Target, a bacterial acyl-CoA thioester hydrolase: MTNTKPEYESFPMQSYDKIRYGDTDSQGHVNNAAFTTFLETGRTELLLAVDVWKDVRPVYGLVNSNINLMAEINWPGTVEIGTGIKKIGNSSITFAHGLYQNGQMVALAETIIVQMDEKTRKSKPLSHETREALEKFLIS

Starting binder, a nanobody: QVQLQESGGGLVQPGGSLRLSCAASGTNLRYSFMGWYRQAPGKERELVASIVSPKVIMYAESVEGRFTISRDNVKNTLYLQMNSLKPEDTAMYYCRDEETESWGQGTQVTVSS

A model of the two together, with the target as the first chain:
Amino acid sequence: MTNTKPEYESFPMQSYDKIRYGDTDSQGHVNNAAFTTFLETGRTELLLAVDVWKDVRPVYGLVNSNINLMAEINWPGTVEIGTGIKKIGNSSITFAHGLYQNGQMVALAETIIVQMDEKTRKSKPLSHETREALEKFLIS
Amino acid sequence: QVQLQESGGGLVQPGGSLRLSCAASGTNLRYSFMGWYRQAPGKERELVASIVSPKVIMYAESVEGRFTISRDNVKNTLYLQMNSLKPEDTAMYYCRDEETESWGQGTQVTVSS
Repeated sequence: MTNTKPEYESFPMQSYDKIRYGDTDSQGHVNNAAFTTFLETGRTELLLAVDVWKDVRPVYGLVNSNINLMAEINWPGTVEIGTGIKKIGNSSITFAHGLYQNGQMVALAETIIVQMDEKTRKSKPLSHETREALEKFLIS
Repeated sequence: QVQLQESGGGLVQPGGSLRLSCAASGTNLRYSFMGWYRQAPGKERELVASIVSPKVIMYAESVEGRFTISRDNVKNTLYLQMNSLKPEDTAMYYCRDEETESWGQGTQVTVSS
């Protein structure tokens, strides 16, 4: 799929972060490491929307992160975070992310997490209930 | 600090309708993940409806098709439209901001013949 840039409002999950001075380099540009934090905000809020319905929250580990940087993010201000699901695997979830500042896309990203058994630290298949709830966030 | 105030509860006959409101301050509901919970006598508080975005709304099986969650971003108010009410729906109803874990004071809904 394509060079078409998704709009922030097209994502099923719409989040934001306030940019902290500590996220910036000496010239006021946000460090690349902070982008990972912004993506985590989006994933965490999406997963909370599913997990508030559960008695026991699943445990996930991040296994892949691919970020295409398109523009600088500047302090002060906010970053808008669009998050959706691209693919639901047996034990994994592939997210698509868009980061925006002042209406401009500043990054596109894809991240993959895997459900894990907390005690054994091995992967654990997603339940039918979890899969069904996650499907509400698929990007089509 | 988020402040939430529920209203619209009352006594209603089985099959009737009520619309609950939750007025919010200290947060912008446009960007808020919100839920309606209820607590019947002697029972634990349970989630009955949630709204993450206009595209993502979820309901407990027991209320699906009868209850509708919505919000008015201009009034900064969350709603729960409750139709076809049953005695089992009798409970104290609370709105909650899920990210800040803030609760309202609650509004009583009593469904009795």

The site comprised target helix residues Y8, E45, L48, A49, V52, W53, K136 and F137, strand residues M13 to Y16, and loop residues F11 and P12. Numbering is sequential along each chain, not by an antibody scheme, and residues belong to the binder unless marked as the target's. All structures and binding effects were computed rather than measured.

Initially, CDR1 placed Y31 against target Y16 and F33 against target L48, A49 and V52, while framework L47 covered target V52 and W53. CDR2 reached target M13, W53 and F137 and nearby residues, and E99 in CDR3 lay beside target E45. Each mutant was made from the best design so far, the parent sequence, and its swaps were kept only if it improved on that parent.

## Mutant 1

Y31N with F33R probably caused a large loss in predicted affinity. No reliable pose emerged. Both CDR1 rings had rested on largely nonpolar target residues, which a small amide and a charged side chain would presumably cover poorly.

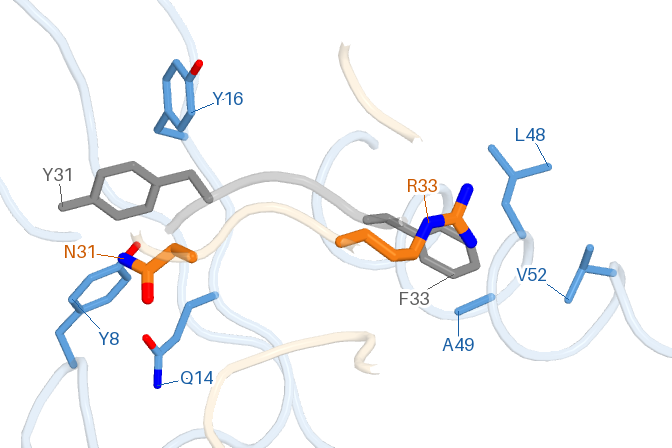
F33R and Y31N (old side chains gray, new orange) are shown with target Y16, L48, A49 and V52 (blue). These views use one predicted model apiece and draw its polar contacts as dashes; the description keeps to bonds found in a majority of the models.

## Mutant 2

Once F33I, V52A and M58S were in the sequence, predicted affinity was higher. I33 kept target L48 and A49 and exchanged target V52 for target M13 and E45. A52 moved from target M13 to target F137, and S58 retained only target W53. Smaller side chains may have allowed a closer fit, since E98 and E99 also gained packing. This became the parent sequence.

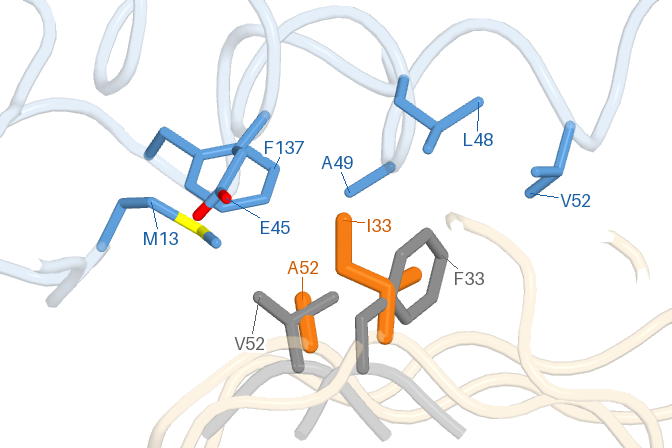
F33I and V52A are shown with target M13, E45, L48, A49 and F137.

## Mutant 3

With P54G and I57M, the binder was predicted to fall far short of its parent. In CDR2, P54 had rested on target Q14 and I57 had grazed target K136. The mutant could not be placed confidently, perhaps because glycine loosened a loop that proline had stiffened.

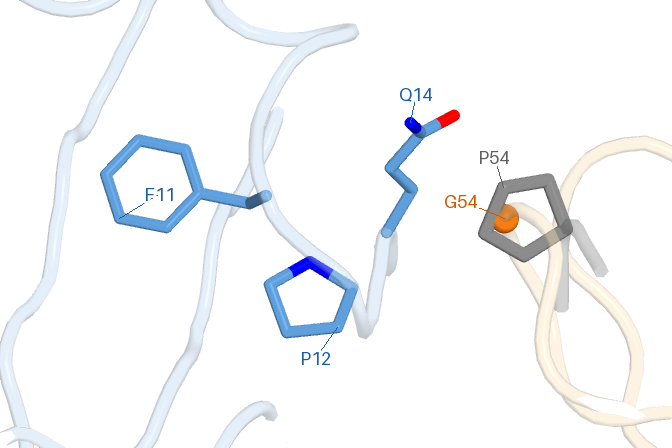
P54G is shown with target F11, P12 and Q14.

## Mutant 4

Relative to the parent sequence, I33Y, E98Q and E99R made the modelled interaction much weaker. Arginine might have paired with target E45, but no dependable pose was found. Tyrosine may have crowded the space I33 filled beside target M13, L48 and A49.

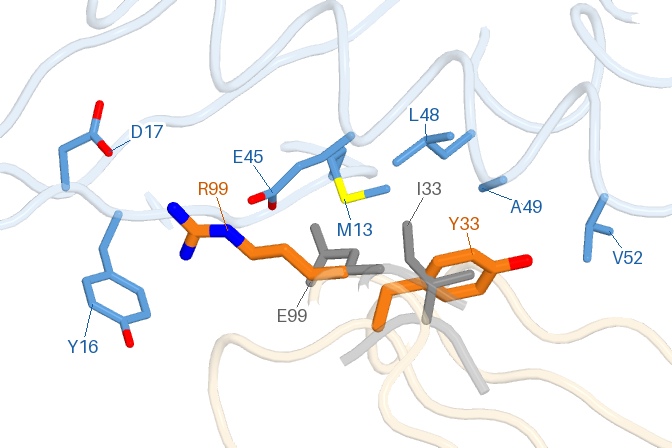
I33Y and E99R are shown with target M13, E45, L48 and A49.

## Mutant 5

The predicted effect of S53Q and S58V on binding was strongly detrimental. S53 had lightly touched target P12 to Q14, and S58 had lain against target W53. Both spots may favor small side chains, although the mutant's pose was too uncertain to tell.

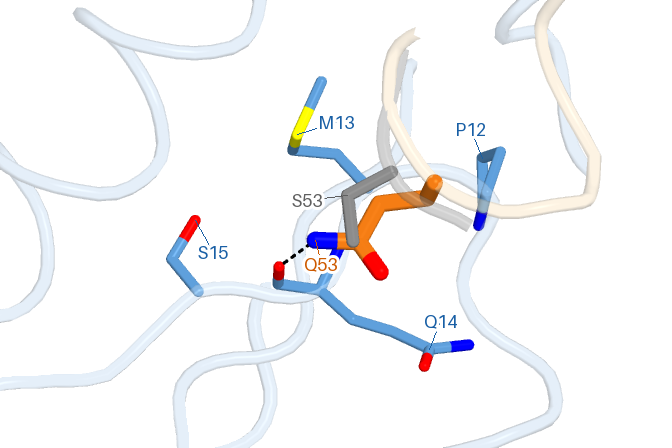
S53Q is shown with target P12, M13 and Q14.

## Mutant 6

S32A with T100S probably brought a gain in predicted affinity. Neither position, in CDR1 and CDR3 respectively, steadily touched the target before or after, so direct contacts did not explain it. Elsewhere, the I57 backbone gained a hydrogen bond to target K136, and framework A60 met target W53. Both swaps were carried forward.

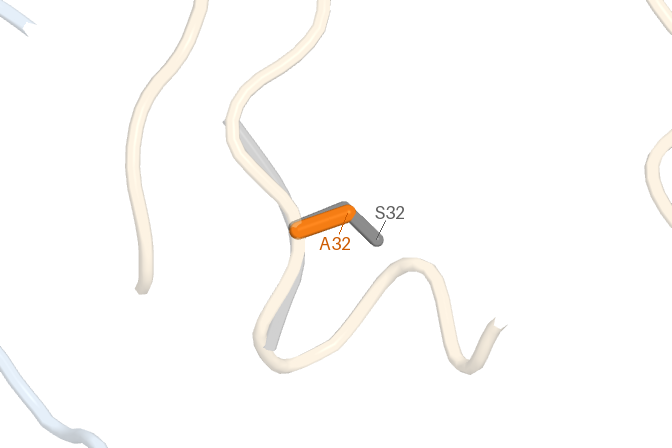
S32A is shown with no target residue near enough to draw.

## Mutant 7

With I33V, S50R and V56I in place, expected affinity was much lower. No convincing complex formed. S50 had hydrogen-bonded to target W53, where arginine may have been too bulky. The other swaps resized side chains that had packed around target L48 (I33) and target F137 (V56).

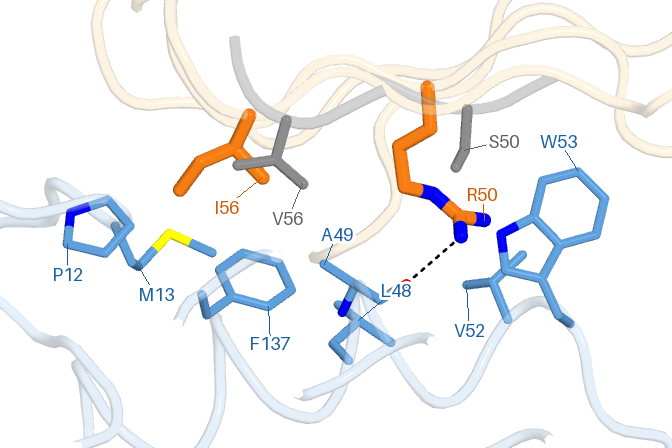
V56I and S50R are shown with target P12, W53 and F137.

## Mutant 8

The binder carrying V56Y, Y59N and E99D was predicted to underperform its parent. Y56 traded target P12 for target A49, and N59, like Y59, only brushed target W53. The shorter D99 lost its packing yet kept a negative charge near target E45, plausibly a poor exchange. The S50 and I57 hydrogen bonds also disappeared.

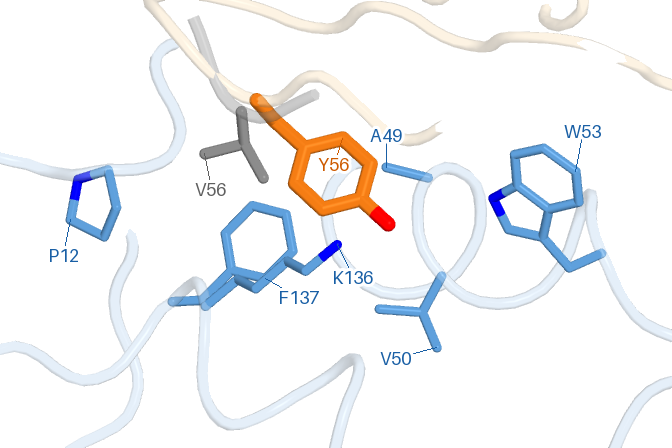
V56Y is shown with target P12, A49, K136 and F137.

## Mutant 9

Compared with the parent, S58P and E99Y made the computed interaction far weaker. No trustworthy pose remained. S58 had packed against target W53 and hydrogen-bonded to target K136; proline lacks the hydroxyl and may have distorted CDR2. The role of Y99 could not be separated.

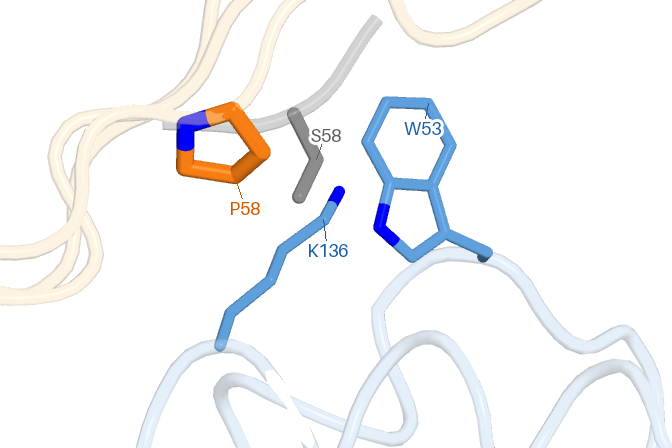
S58P is shown with target W53 and K136.

## Mutant 10

The modelled effect of A52V, S58Y and Y59E was highly unfavorable. V52 packed against target M13 and F137 and Y58 against target W53, while E59 made no steady contact. However, the pose shifted, separating P54 from target Q14, and V56 and I57 from target K136. Added bulk may have displaced CDR2.

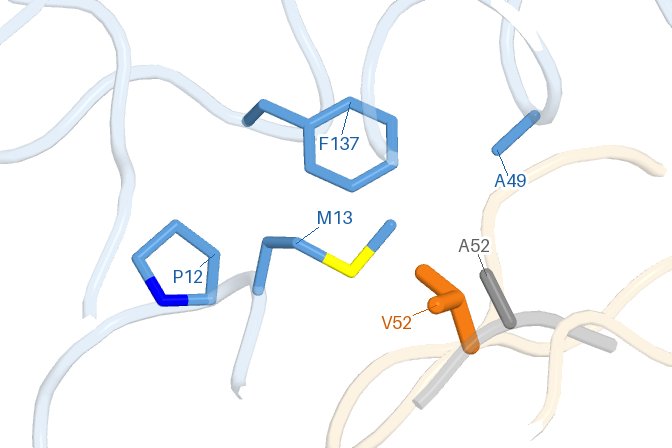
A52V is shown with target M13, A49 and F137.

## Mutant 11

S53Y, V56E and S58F probably cost a great deal of predicted affinity. The binder's placement became uncertain. S53 had hydrogen-bonded to the target Q14 backbone, and V56 had packed against target P12, K136 and F137. Two large rings and a carboxylate likely fitted this close-packed surface poorly.

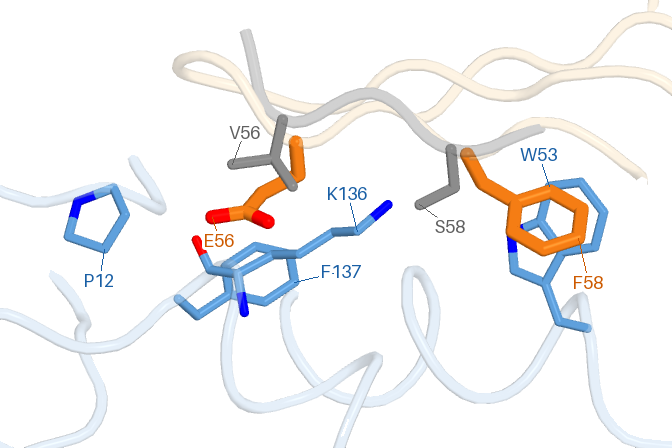
V56E and S58F, laid onto the parent's pose, are shown with target P12, W53, K136 and F137.

## Mutant 12

After Y31A and I57M were introduced, computed affinity was far lower. A31 still touched target Y16, presumably over less area, but M57 lacked the backbone hydrogen bond to target K136. R30 also lost its bond to target Q14, and A60 left target W53.

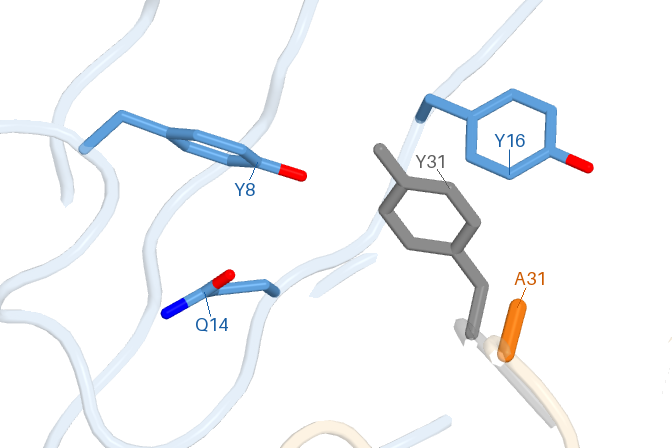
Y31A is shown with target Y8, Q14 and Y16.

## Mutant 13

With E98Q and E99I, the binder was predicted to outperform its parent. Q98 kept target L48 and V52, while I99 packed against target E45 without bringing a like charge. Relief of repulsion may have outweighed losing the S50 hydrogen bond and the contact of position 99 with target L48. This became the parent sequence.

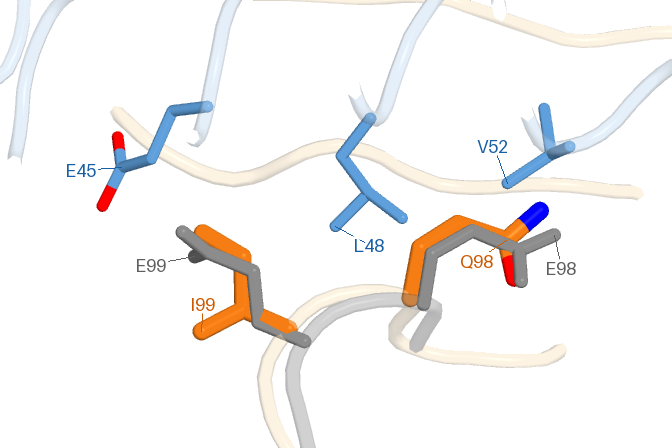
E98Q and E99I are shown with target E45, L48 and V52.

## Mutant 14

Relative to that parent, I33N, V56I and Y59M made the predicted interaction much weaker. N33 only skimmed the patch isoleucine had filled, suggesting that a polar amide suited it poorly. I56 kept target F137 but lost target K136, M59 stayed peripheral, and S50 and Q98 lost their packing.

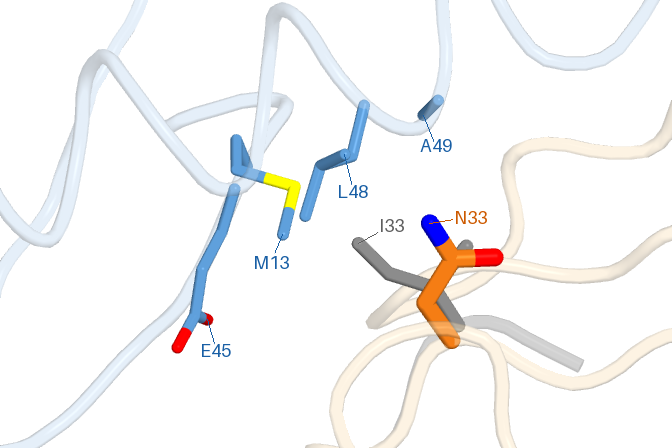
I33N is shown with target M13, E45, L48 and A49.

## Mutant 15

The computed effect of R30K and I33L on binding was detrimental. K30 lost the hydrogen bond to target Q14, and L33 lost target A49, although S50 regained its bond to target W53. Side-chain shape apparently mattered even with charge and hydrophobicity preserved.

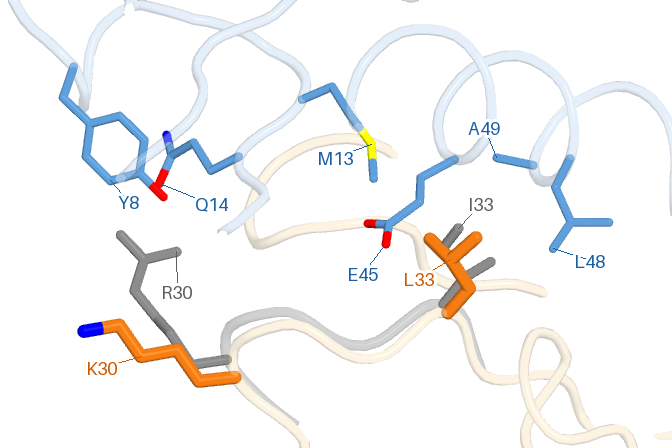
I33L and R30K are shown with target M13, Q14, L48 and A49.

## Mutant 16

S58E with I99R probably produced a large drop in predicted affinity. R99 formed a salt bridge with target E45, and E58 packed against target W53 and K136, but S50 left target W53 and V56 left target K136. The longer side chains may have disrupted more than they added.

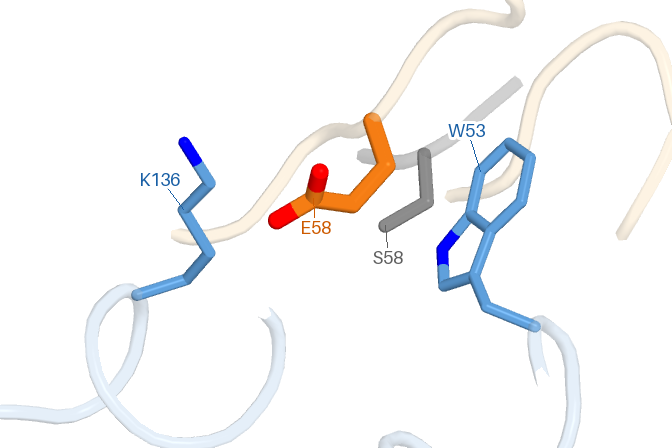
S58E is shown with target W53 and K136.

## Final design and site preferences

Mutant 13 was the best overall: QVQLQESGGGLVQPGGSLRLSCAASGTNLRYAIMGWYRQAPGKERELVASIASPKVISYAESVEGRFTISRDNVKNTLYLQMNSLKPEDTAMYYCRDQISESWGQGTQVTVSS

It carried S32A, F33I, V52A, M58S, E98Q, E99I and T100S, had a confidently modelled interface, and was predicted to bind far better than the starting nanobody.

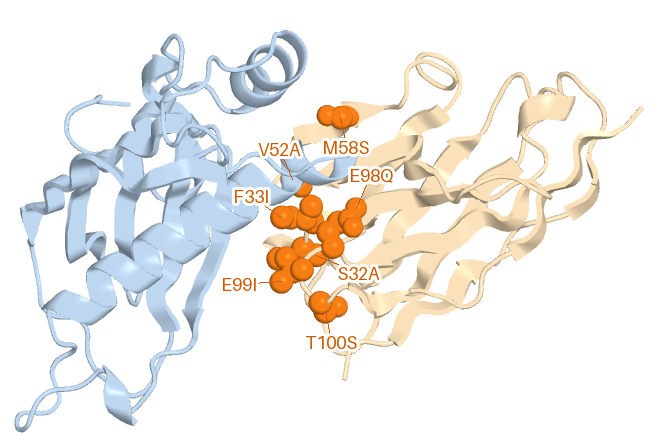
The final complex is shown with the target pale blue, the binder pale orange and changed side chains as orange spheres.

The predictions favored a closely fitted, mostly nonpolar interface. I33 packed against target M13, E45, L48 and A49, aromatic Y31 against target Y8, S15 and Y16, and compact V56 against target K136 and F137. L47 and the small S50, S58 and A60 surrounded target W53. R30 and S53 hydrogen-bonded to target Q14, beside rigid P54, and the I57 backbone bonded to target K136. Near target E45, the uncharged pair Q98 and I99 was preferred.

Because swaps always came in groups, individual preferences remained inferences. The predictions argued against polar residues at position 33 and against enlarging the final side chains at 50, 52, 53, 56 or 58. Even a new salt bridge did not rescue a mutant that lost packing elsewhere.